Target: tRNA threonylcarbamoyladenosine biosynthesis protein TsaE, from Omnitrophica bacterium.

Target sequence: MIFVSHSERQTRMLAKKIAALLKLGDIICLTGDLGSGKTVFTKGIAWGLGIAPEKIVSPTFVLLRQYEQSRIPLFHFDLYRVAHSRQISEVGYEEYMFDAGVTVVEWAERLGVLMPESYLKISLRIVSDKSRALTFTARGNRYSALLRQLHAIIKP

Starting design, a 66-residue minibinder: MSPEEELARWLREKMKDLDILRVTLLKSKGPYRTFKVEYRPKDDPSRVRWVKMVVNLDLLREALRR

Here is the predicted structure of the unmutated complex.
């Protein structure tokens, strides 16, 4: 499934709609170049989970942000500065990706062998100055069902 | 300067619309530090919020040297 967004606002609104369908244990993997909108999408997920607008920035020295003041806890990984998957293993990532809440991973390609068996992948591509193409790939039965629900919400 | 103070200093310098109330070190492993950051938006001071962060301390110190 491909969705073309024409603004940051459209990207956030789409992510908010997806967040309404999310359950404990769901994993969203984001890929795309710098400026493709991964963080804008993550903020939309957070918004849809009922997390108050965050004014605290997430600098590149932050590997993980954990929000617990929401209906479902949100775990936000940003792997931009990760050189080796061992760095991810060292923080005990398993307690954040399974049964603890909703997980969003920016730069998810850096997981390598640590990639979970099932997930929803969203690849963001820059189409023009204000437009992004979001390509959705489901891995596993849960995420195939989630993608079908999302397709029914997005105009055919 | 403690790791808590290093992170608090960076946050206070960059986030002038927030009051950073407390930074608590929860866990250390290799270069990584897990902090609880308690804060309050200046435009909504009745609302204390918090977030947990896993921080690469080497990269934080690099950012502070600027």

Nothing here was measured: the structures are computed models, and every verdict on binding comes from calculated interface scores, not from experiment.

## Trial 1: W50Q + N56K

The starting design is the first working design. How does it respond when Trp50 and Asn56, both in binder strand 3, become Gln and Lys?

Prediction: The mutant W50Q + N56K ranks worse. Trp50 lies against target Glu68 and Gln69, and its backbone hydrogen-bonds to Gln69. Gln50 keeps only that backbone bond. Residue 56 pairs with target Phe61 through its backbone before and after, while binder Val51 gains a contact with target Arg65. The likely cost is the broad aromatic surface lost at position 50, though N56K may contribute. Neither edit is kept.

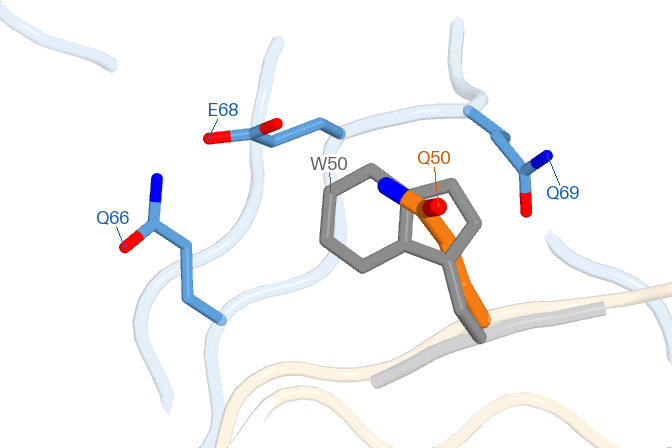
W50Q in close-up, with the old side chain in gray, the new one in orange, and target residues Gln66, Glu68 and Gln69 in blue. Here and below, any dashes link polar atoms that lie close in one sampled model; only those that persist from model to model count as bonds in the text.

## Trial 2: M15A + M53L

What if two methionines change, Met15 in a binder loop to Ala and Met53 in strand 3 to Leu?

Prediction: The mutant M15A + M53L ranks better. Met15 touches target Lys55, Ile56 and Val57, whereas Ala15 only grazes Ile56. Met53 sits against target Ile56 and Val62; Leu53 keeps Val62 and meets Arg65 instead of Ile56. Leucine preserves a nonpolar side chain at position 53, which may help, but the contacts alone do not account for the gain, and the two edits are not separated. Both edits enter the working design.

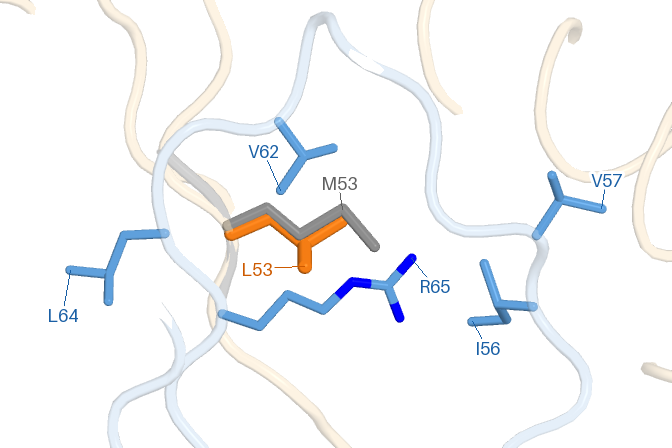
M53L in close-up, with target residues Ile56, Val57, Val62, Leu64 and Arg65.

## Trial 3: W50Y + V51I

Position 50 comes up again. What do Tyr in place of Trp50 and Ile in place of its strand 3 neighbor Val51 do?

Prediction: The mutant W50Y + V51I is predicted to bind more tightly. Tyr50 still rests on target Glu68 and Gln69 and keeps the backbone hydrogen bond to Gln69, and it adds a hydrogen bond to Glu68. Ile51 holds the old contact with target Tyr67 and reaches Arg65 as well. Binder Tyr32 gains target Gln87, while binder Arg49 loses Ala52. A plausible reading is that tyrosine offers both an aromatic ring and a polar group beside Glu68, with the larger Ile51 perhaps helping. The working design now carries M15A, M53L, W50Y and V51I.

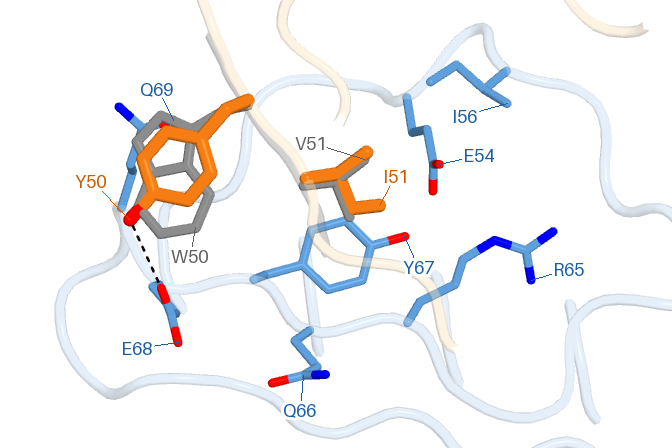
V51I and W50Y in close-up, with target residues Glu54, Ile56, Arg65, Gln66, Tyr67, Glu68 and Gln69.

## Trial 4: R49Q + V54L

Does the working design change its standing when two more strand 3 residues are edited, Arg49 to Gln and Val54 to Leu?

Prediction: The mutant R49Q + V54L ranks level with the working design. Arg49 makes only light contact with target Ala52, Pro53 and Gln69, and Gln49 keeps a trace of the first and last. Leu54 retains the backbone pairing with target Leu63 and Leu64 and adds Val91, but binder Tyr32 lets go of target Gln87. The extra nonpolar contact may simply be offset by that loss. The working design stays unchanged.

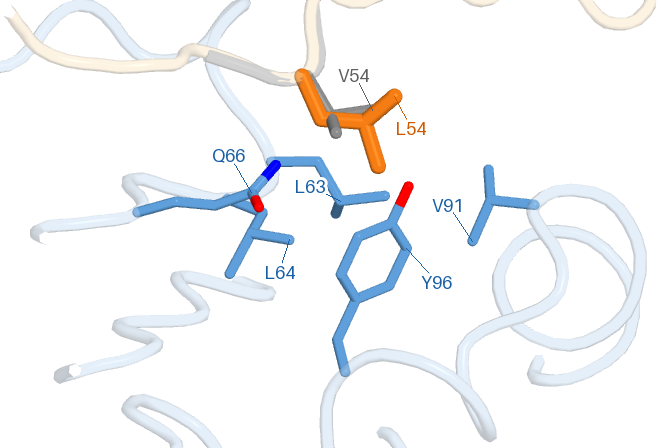
V54L in close-up, with target residues Leu63, Leu64, Gln66, Val91 and Tyr96.

## Trial 5: D17E + V54L

What if V54L is instead joined by D17E, which lengthens an acidic side chain in a binder loop?

Prediction: The mutant D17E + V54L is neither favored nor disfavored by the calculation. Glu17 lies against target Lys55 just as Asp17 does, and both carry a negative charge, which probably explains the tolerance. Leu54 again adds target Val91. Elsewhere, binder Tyr39 gains a hydrogen bond to target Glu54, while Leu18 loses Lys55 and Tyr32 loses Leu63. Neither edit is adopted.

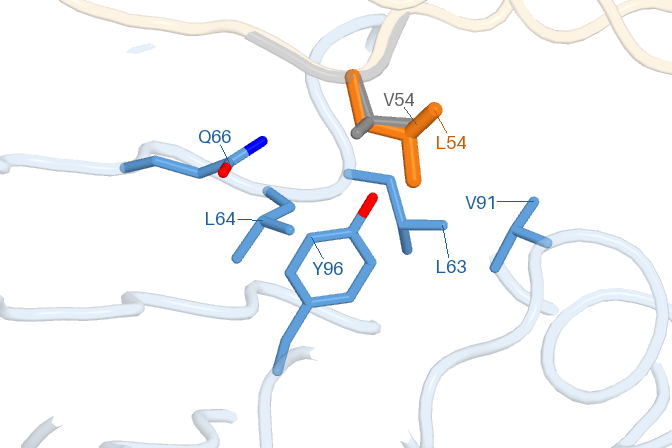
V54L in close-up, here from the mutant with D17E, with target residues Leu63, Leu64, Gln66, Val91 and Tyr96.

## Trial 6: W10Y + D17E

Can Trp10 in binder helix 1 become Tyr, alongside the same D17E edit?

Prediction: The mutant W10Y + D17E shows no clear change in rank. Trp10 covers target Val57, Pro59 and Phe61; the smaller Tyr10 keeps Pro59 and Phe61 but gives up Val57. Binder Lys14 picks up Val57, and Pro41 meets target Glu54. This time Glu17 has no lasting contact with the target, and Leu18 loses Lys55. Tyrosine is still aromatic, which may be enough at this spot. The working design keeps Trp10 and Asp17.

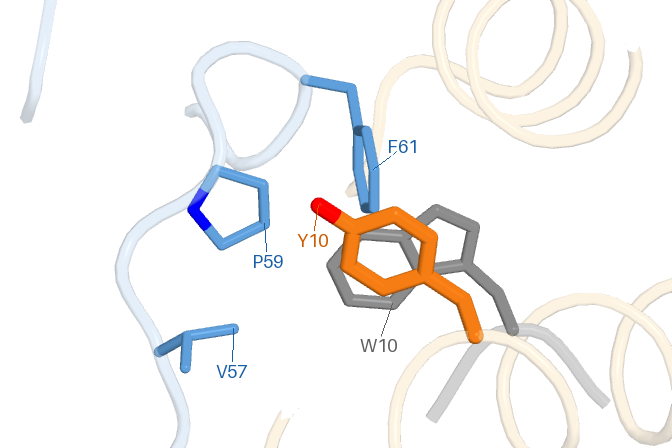
W10Y in close-up, with target residues Val57, Pro59 and Phe61.

## Trial 7: P41F + V54L

What does a large aromatic do at position 41 in strand 2, when Pro41 becomes Phe together with V54L?

Prediction: The mutant P41F + V54L is disfavored by the calculation. Pro41 has no lasting target contact, while Phe41 lands on target Lys55. Leu54 gains target Val91, as in its earlier pairings. Against that, binder Leu18 loses Lys55, and Tyr32 loses both Leu63 and Gln87. Since V54L comes out neutral beside R49Q and beside D17E, P41F is the likelier culprit, though it is never tried alone. Both edits are dropped.

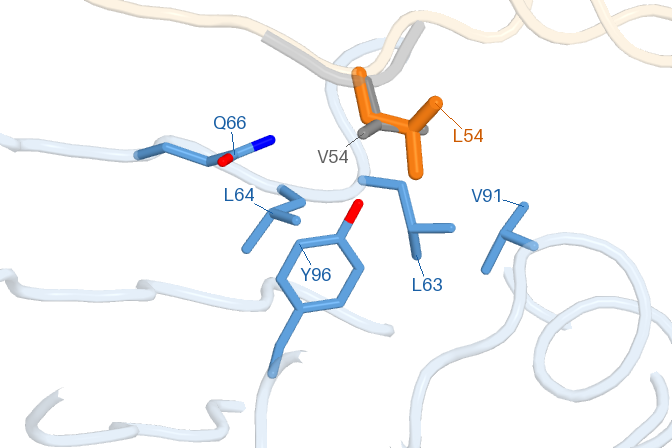
V54L in close-up, here from the mutant with P41F, with target residues Leu63, Leu64, Gln66, Val91 and Tyr96.

## Trial 8: Y32F + L60I

How does the complex take Y32F in strand 2, which removes a hydroxyl, and L60I in helix 2, which reshapes a nonpolar side chain?

Prediction: The mutant Y32F + L60I is predicted to destabilize the complex strongly. Tyr32 touches target Leu63, Gln87 and Val91; Phe32 loses Leu63. Ile60 stays on target Phe61, as Leu60 does, and binder Val55 gains Val62. Yet binder Leu7 comes off Phe61, and Tyr50 loses its hydrogen bond and its contact with Glu68. Those distant losses probably matter, but which edit causes them is unresolved. The working design is retained.

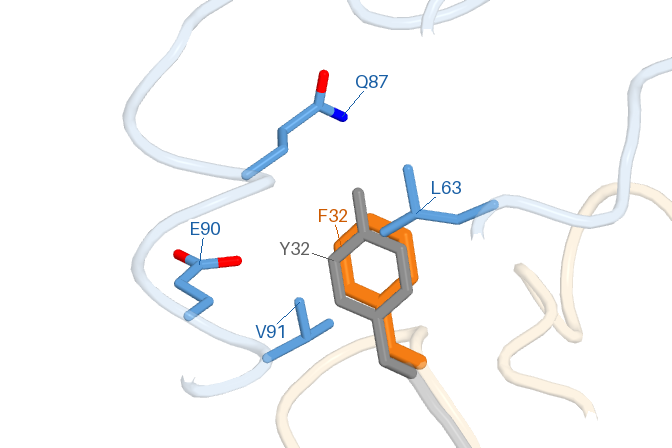
Y32F in close-up, with target residues Leu63, Gln87, Glu90 and Val91.

## Trial 9: L11F + L60R

What if Leu11 in helix 1 becomes Phe while Leu60 in helix 2 becomes Arg?

Prediction: The mutant L11F + L60R ranks far worse. Leu11 only skims target Ile56, while Phe11 settles on Pro59. Arg60 still touches target Phe61, but binder Leu7 and Trp10 both lose that residue, and Leu18 loses Lys55. Some contacts appear: Trp10 with Ser58, and Tyr32 with Glu90 and, by hydrogen bond, the backbone of Gln87. A charged arginine is probably a poor fit for a nonpolar cluster around Phe61, although L11F could share the blame. Nothing is carried over.

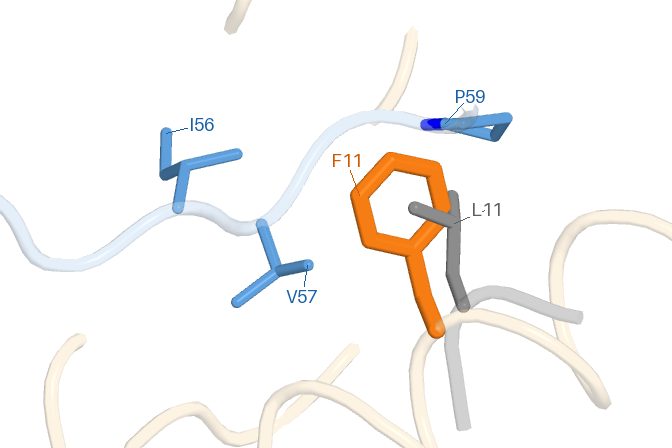
L11F in close-up, with target residues Ile56, Val57 and Pro59.

## Trial 10: S46G + R49Q

Does anything shift when Ser46, in a binder loop, becomes Gly and Arg49 becomes Gln?

Prediction: The mutant S46G + R49Q ranks about the same. Residue 46 makes no lasting target contact in either form. Arg49 grazes target Ala52, Pro53 and Gln69, and Gln49 loses only the Pro53 touch. With so little contact at either position, there is probably little to lose. The working design goes on without these edits.

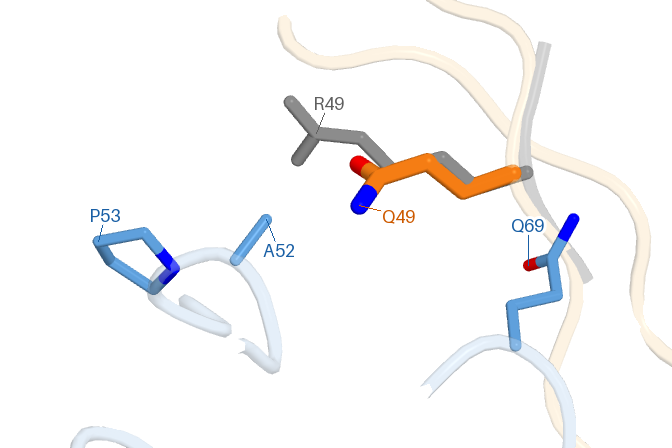
R49Q in close-up, with target residues Ala52, Pro53 and Gln69.

## Trial 11: D17T + K27V

Two charges disappear here: Asp17 in a loop becomes Thr, and Lys27 in strand 1 becomes Val. Does the complex notice?

Prediction: The mutant D17T + K27V holds its rank, with no clear gain or loss. Asp17 rests on target Lys55, which Thr17 merely grazes. Lys27 forms a salt bridge with target Glu95, and Val27 has no lasting contact at all. Binder Leu18 also loses Lys55. The contacts suggest a cost that the ranking does not show; perhaps these charge pairs contribute little here. Asp17 and Lys27 remain in the working design.

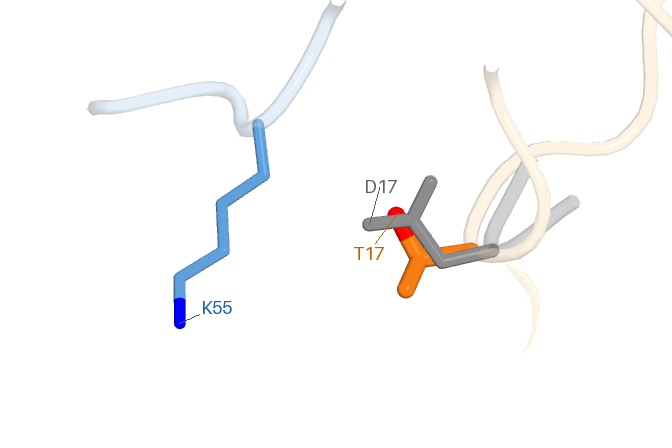
D17T in close-up, with target residue Lys55.

## Trial 12: L11D + L18K

What happens when two leucines turn charged, Leu11 in helix 1 to Asp and Leu18 in strand 1 to Lys?

Prediction: The mutant L11D + L18K is predicted to bind far more weakly. Leu11's faint touch on target Ile56 vanishes. Leu18 sits on target Lys55 and Ile56, but Lys18 instead ends up near Arg65, a residue of like charge. Binder Leu7 loses Phe61, Trp10 loses Val57, and Lys29 loses its hydrogen bond to the backbone of Glu90. Replacing nonpolar contact with charge repulsion is a likely part of the problem, but the edits are not separated. Both leucines stay.

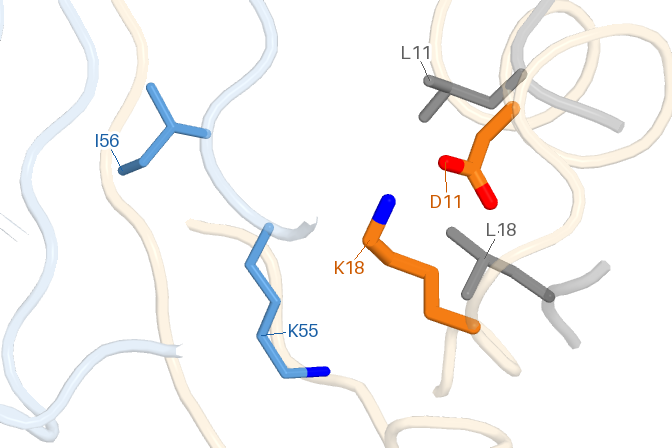
L18K and L11D in close-up, with target residues Lys55 and Ile56.

## Trial 13: Y50F + L53S

Two residues brought in by earlier edits now change again. What do Y50F and L53S, both in strand 3, do to the working design?

Prediction: The mutant Y50F + L53S is strongly disfavored by the calculation. Tyr50 hydrogen-bonds to target Glu68 and lies against Glu68 and Gln69; Phe50, lacking the hydroxyl, keeps Gln69 and the backbone bond there but loses Glu68. Leu53 rests on target Val62 and Arg65, while Ser53 makes only slight contact with Val62, Leu64 and Arg65. Lost polar contact at one site and lost nonpolar surface at the other probably both count, in unknown shares. Tyr50 and Leu53 are kept.

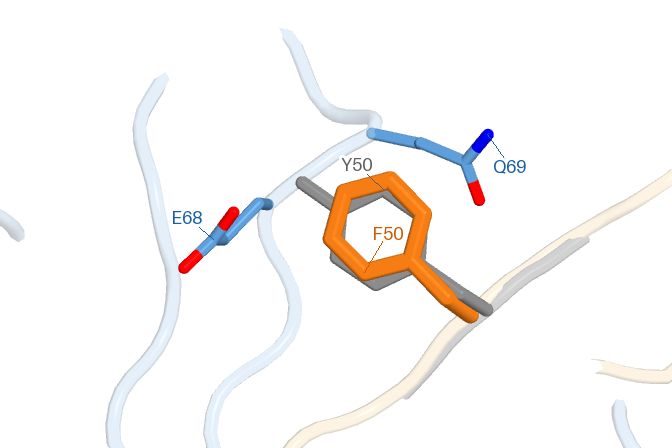
Y50F in close-up, with target residues Glu68 and Gln69.

## Trial 14: K52W + L60W

Is there room for two tryptophans, one replacing Lys52 in strand 3 and one replacing Leu60 in helix 2?

Prediction: The mutant K52W + L60W is predicted to destabilize the complex by a large margin. Lys52 pairs with target Gln66 through its backbone and forms a salt bridge with Glu68. Trp52 keeps the pairing but loses Glu68 entirely. Trp60 still meets target Phe61, yet binder Leu7 leaves it, and Tyr50 also loses Glu68; Arg49 gains Gln69. Losing a positive charge opposite Glu68 is a reasonable partial explanation, with L60W not excluded. The working design does not change.

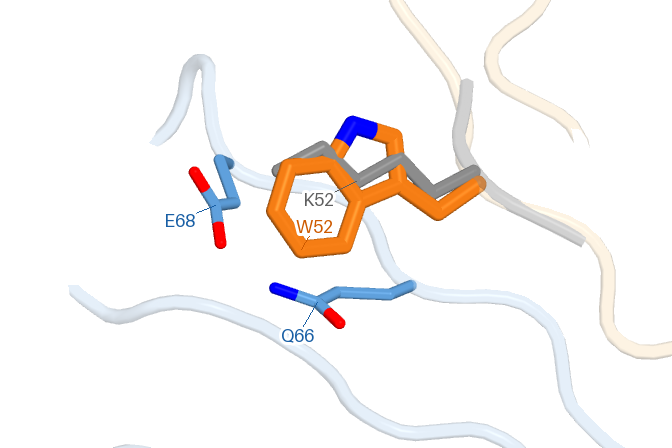
K52W in close-up, with target residues Gln66 and Glu68.

## Trial 15: L60V + A63V

How do two modest nonpolar edits in helix 2 fare, with Leu60 trimmed to Val and Ala63 enlarged to Val?

Prediction: The mutant L60V + A63V ranks far worse. Both valines still touch target Phe61, as Leu60 and Ala63 do. Binder Tyr32 even gains a hydrogen bond to the backbone of Gln87, and Val55 gains Val62, while Val54 loses Leu63. These contacts do not explain so large a drop. Altered side-chain sizes may disturb the fit around Phe61, but that is only a guess. Leu60 and Ala63 remain.

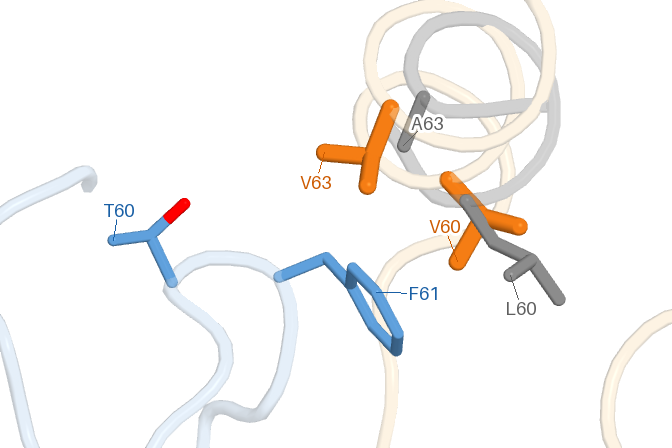
A63V and L60V in close-up, with target residues Thr60 and Phe61.

## Trial 16: I51V + V54L

What if Ile51 goes back to Val while V54L is tried beside it?

Prediction: The mutant I51V + V54L comes out even with the working design. Ile51 touches target Arg65 and Tyr67, and Val51 keeps only Tyr67. Leu54 once more adds target Val91 to its contacts with Leu63 and Leu64, while binder Tyr32 loses Leu63 and Gln87. Both edits swap one nonpolar side chain for another, which may be why the balance barely moves. Ile51 and Val54 stay.

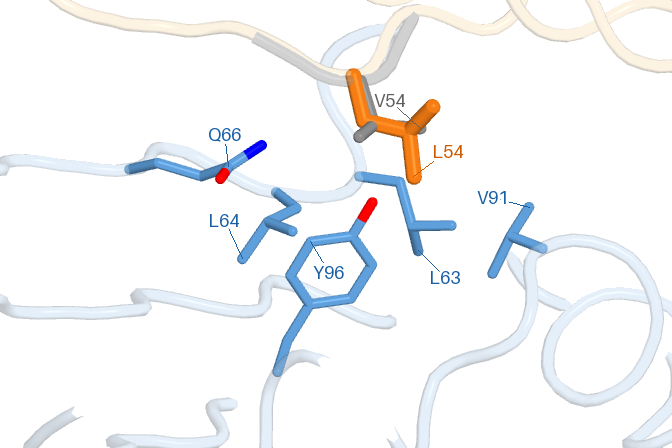
V54L in close-up, here from the mutant with I51V, with target residues Leu63, Leu64, Gln66, Val91 and Tyr96.

## Trial 17: R49F + I51L

What do Phe at position 49 and Leu at position 51, both in strand 3, bring to the complex?

Prediction: The mutant R49F + I51L is predicted to bind more weakly. Phe49 keeps only a slight touch on target Gln69, losing Ala52 and Pro53. Leu51 holds Tyr67 but not Arg65. The backbone of binder Val48 gains a hydrogen bond to Gln69, whereas Leu7 loses Phe61 and Tyr50 loses Glu68. The missing Tyr50 contact probably hurts, but which edit displaces it is unclear. Neither is accepted.

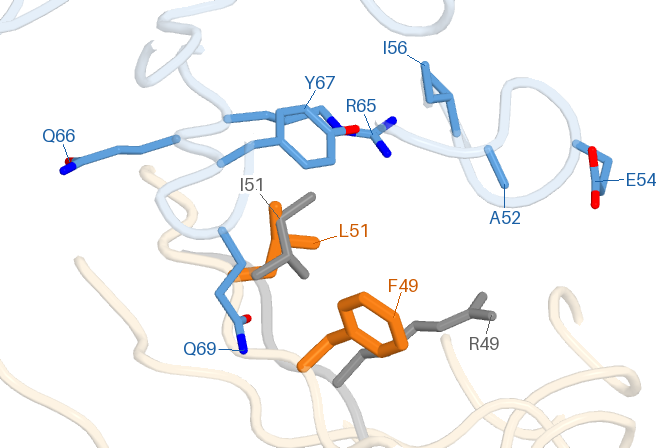
I51L and R49F in close-up, with target residues Ala52, Glu54, Ile56, Arg65, Gln66, Tyr67 and Gln69.

## Trial 18: N56T + L59I

Do Thr in place of Asn56, in strand 3, and Ile in place of Leu59, in helix 2, suit the complex?

Prediction: The mutant N56T + L59I ranks worse. Thr56 keeps the backbone pairing with target Phe61, and Ile59 keeps Phe61 and Arg81. Binder Tyr32 also gains Glu90 and a hydrogen bond to the backbone of Gln87. Nothing in these contacts accounts for the decline, and the edits are not separated. The working design keeps Asn56 and Leu59.

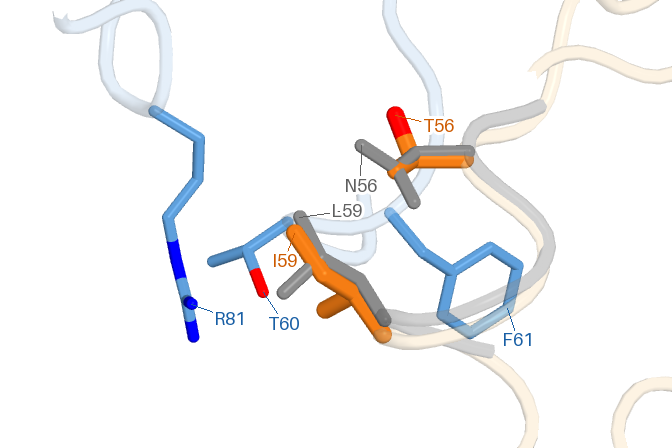
L59I and N56T in close-up, with target residues Thr60, Phe61 and Arg81.

## Which design comes out on top?

Prediction: The best-ranked design is the start plus M15A, M53L, W50Y and V51I, and it is predicted to bind more tightly than the start.

Final design: MSPEEELARWLREKAKDLDILRVTLLKSKGPYRTFKVEYRPKDDPSRVRYIKLVVNLDLLREALRR

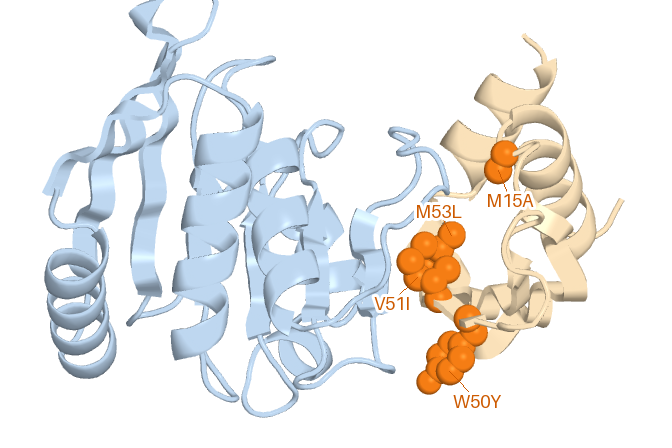
The whole final complex, with the target in pale blue, the binder in pale orange, and the side chains that differ from the start as orange spheres.

## What does this target want from a binder?

Prediction: The calculations favor a nonpolar cluster around target Phe61, built from binder Leu7, Trp10, Val55, Leu59, Leu60 and Ala63. Position 60 deserves most caution: Ile, Arg, Val and Trp all appear in mutants that rank far worse, though always with a second edit. At position 10, Tyr seems tolerated.

Strand 3 lines up with the target strand through the backbones of Lys52, Val54 and Asn56. Beside it, target Glu68 appears to want a polar or positive partner. Tyr50 and Lys52 fill that role, and mutants that lose Tyr50's contact with Glu68 all rank worse, whatever else they change. Position 53 seems to want a nonpolar side chain such as Leu, and position 51 accepts Ile or Val. At position 54, Leu brings an extra contact but no predicted gain.

Leu18 covers target Lys55 and Ile56, and a lysine there, near target Arg65, looks unwise, though it is tested only alongside L11D. Positions 17 and 49 are more forgiving: Glu or Thr at 17 and Gln at 49 leave the rank about the same, while Phe at 49 appears only in a weaker-ranked pair. The salt bridge from Lys27 to target Glu95 also looks dispensable in the one pair that removes it.

The broader lesson is that keeping a contact does not guarantee keeping the rank. The predictions favor leaving the Phe61 cluster intact, matching charge and polarity at Glu68, and making small edits elsewhere.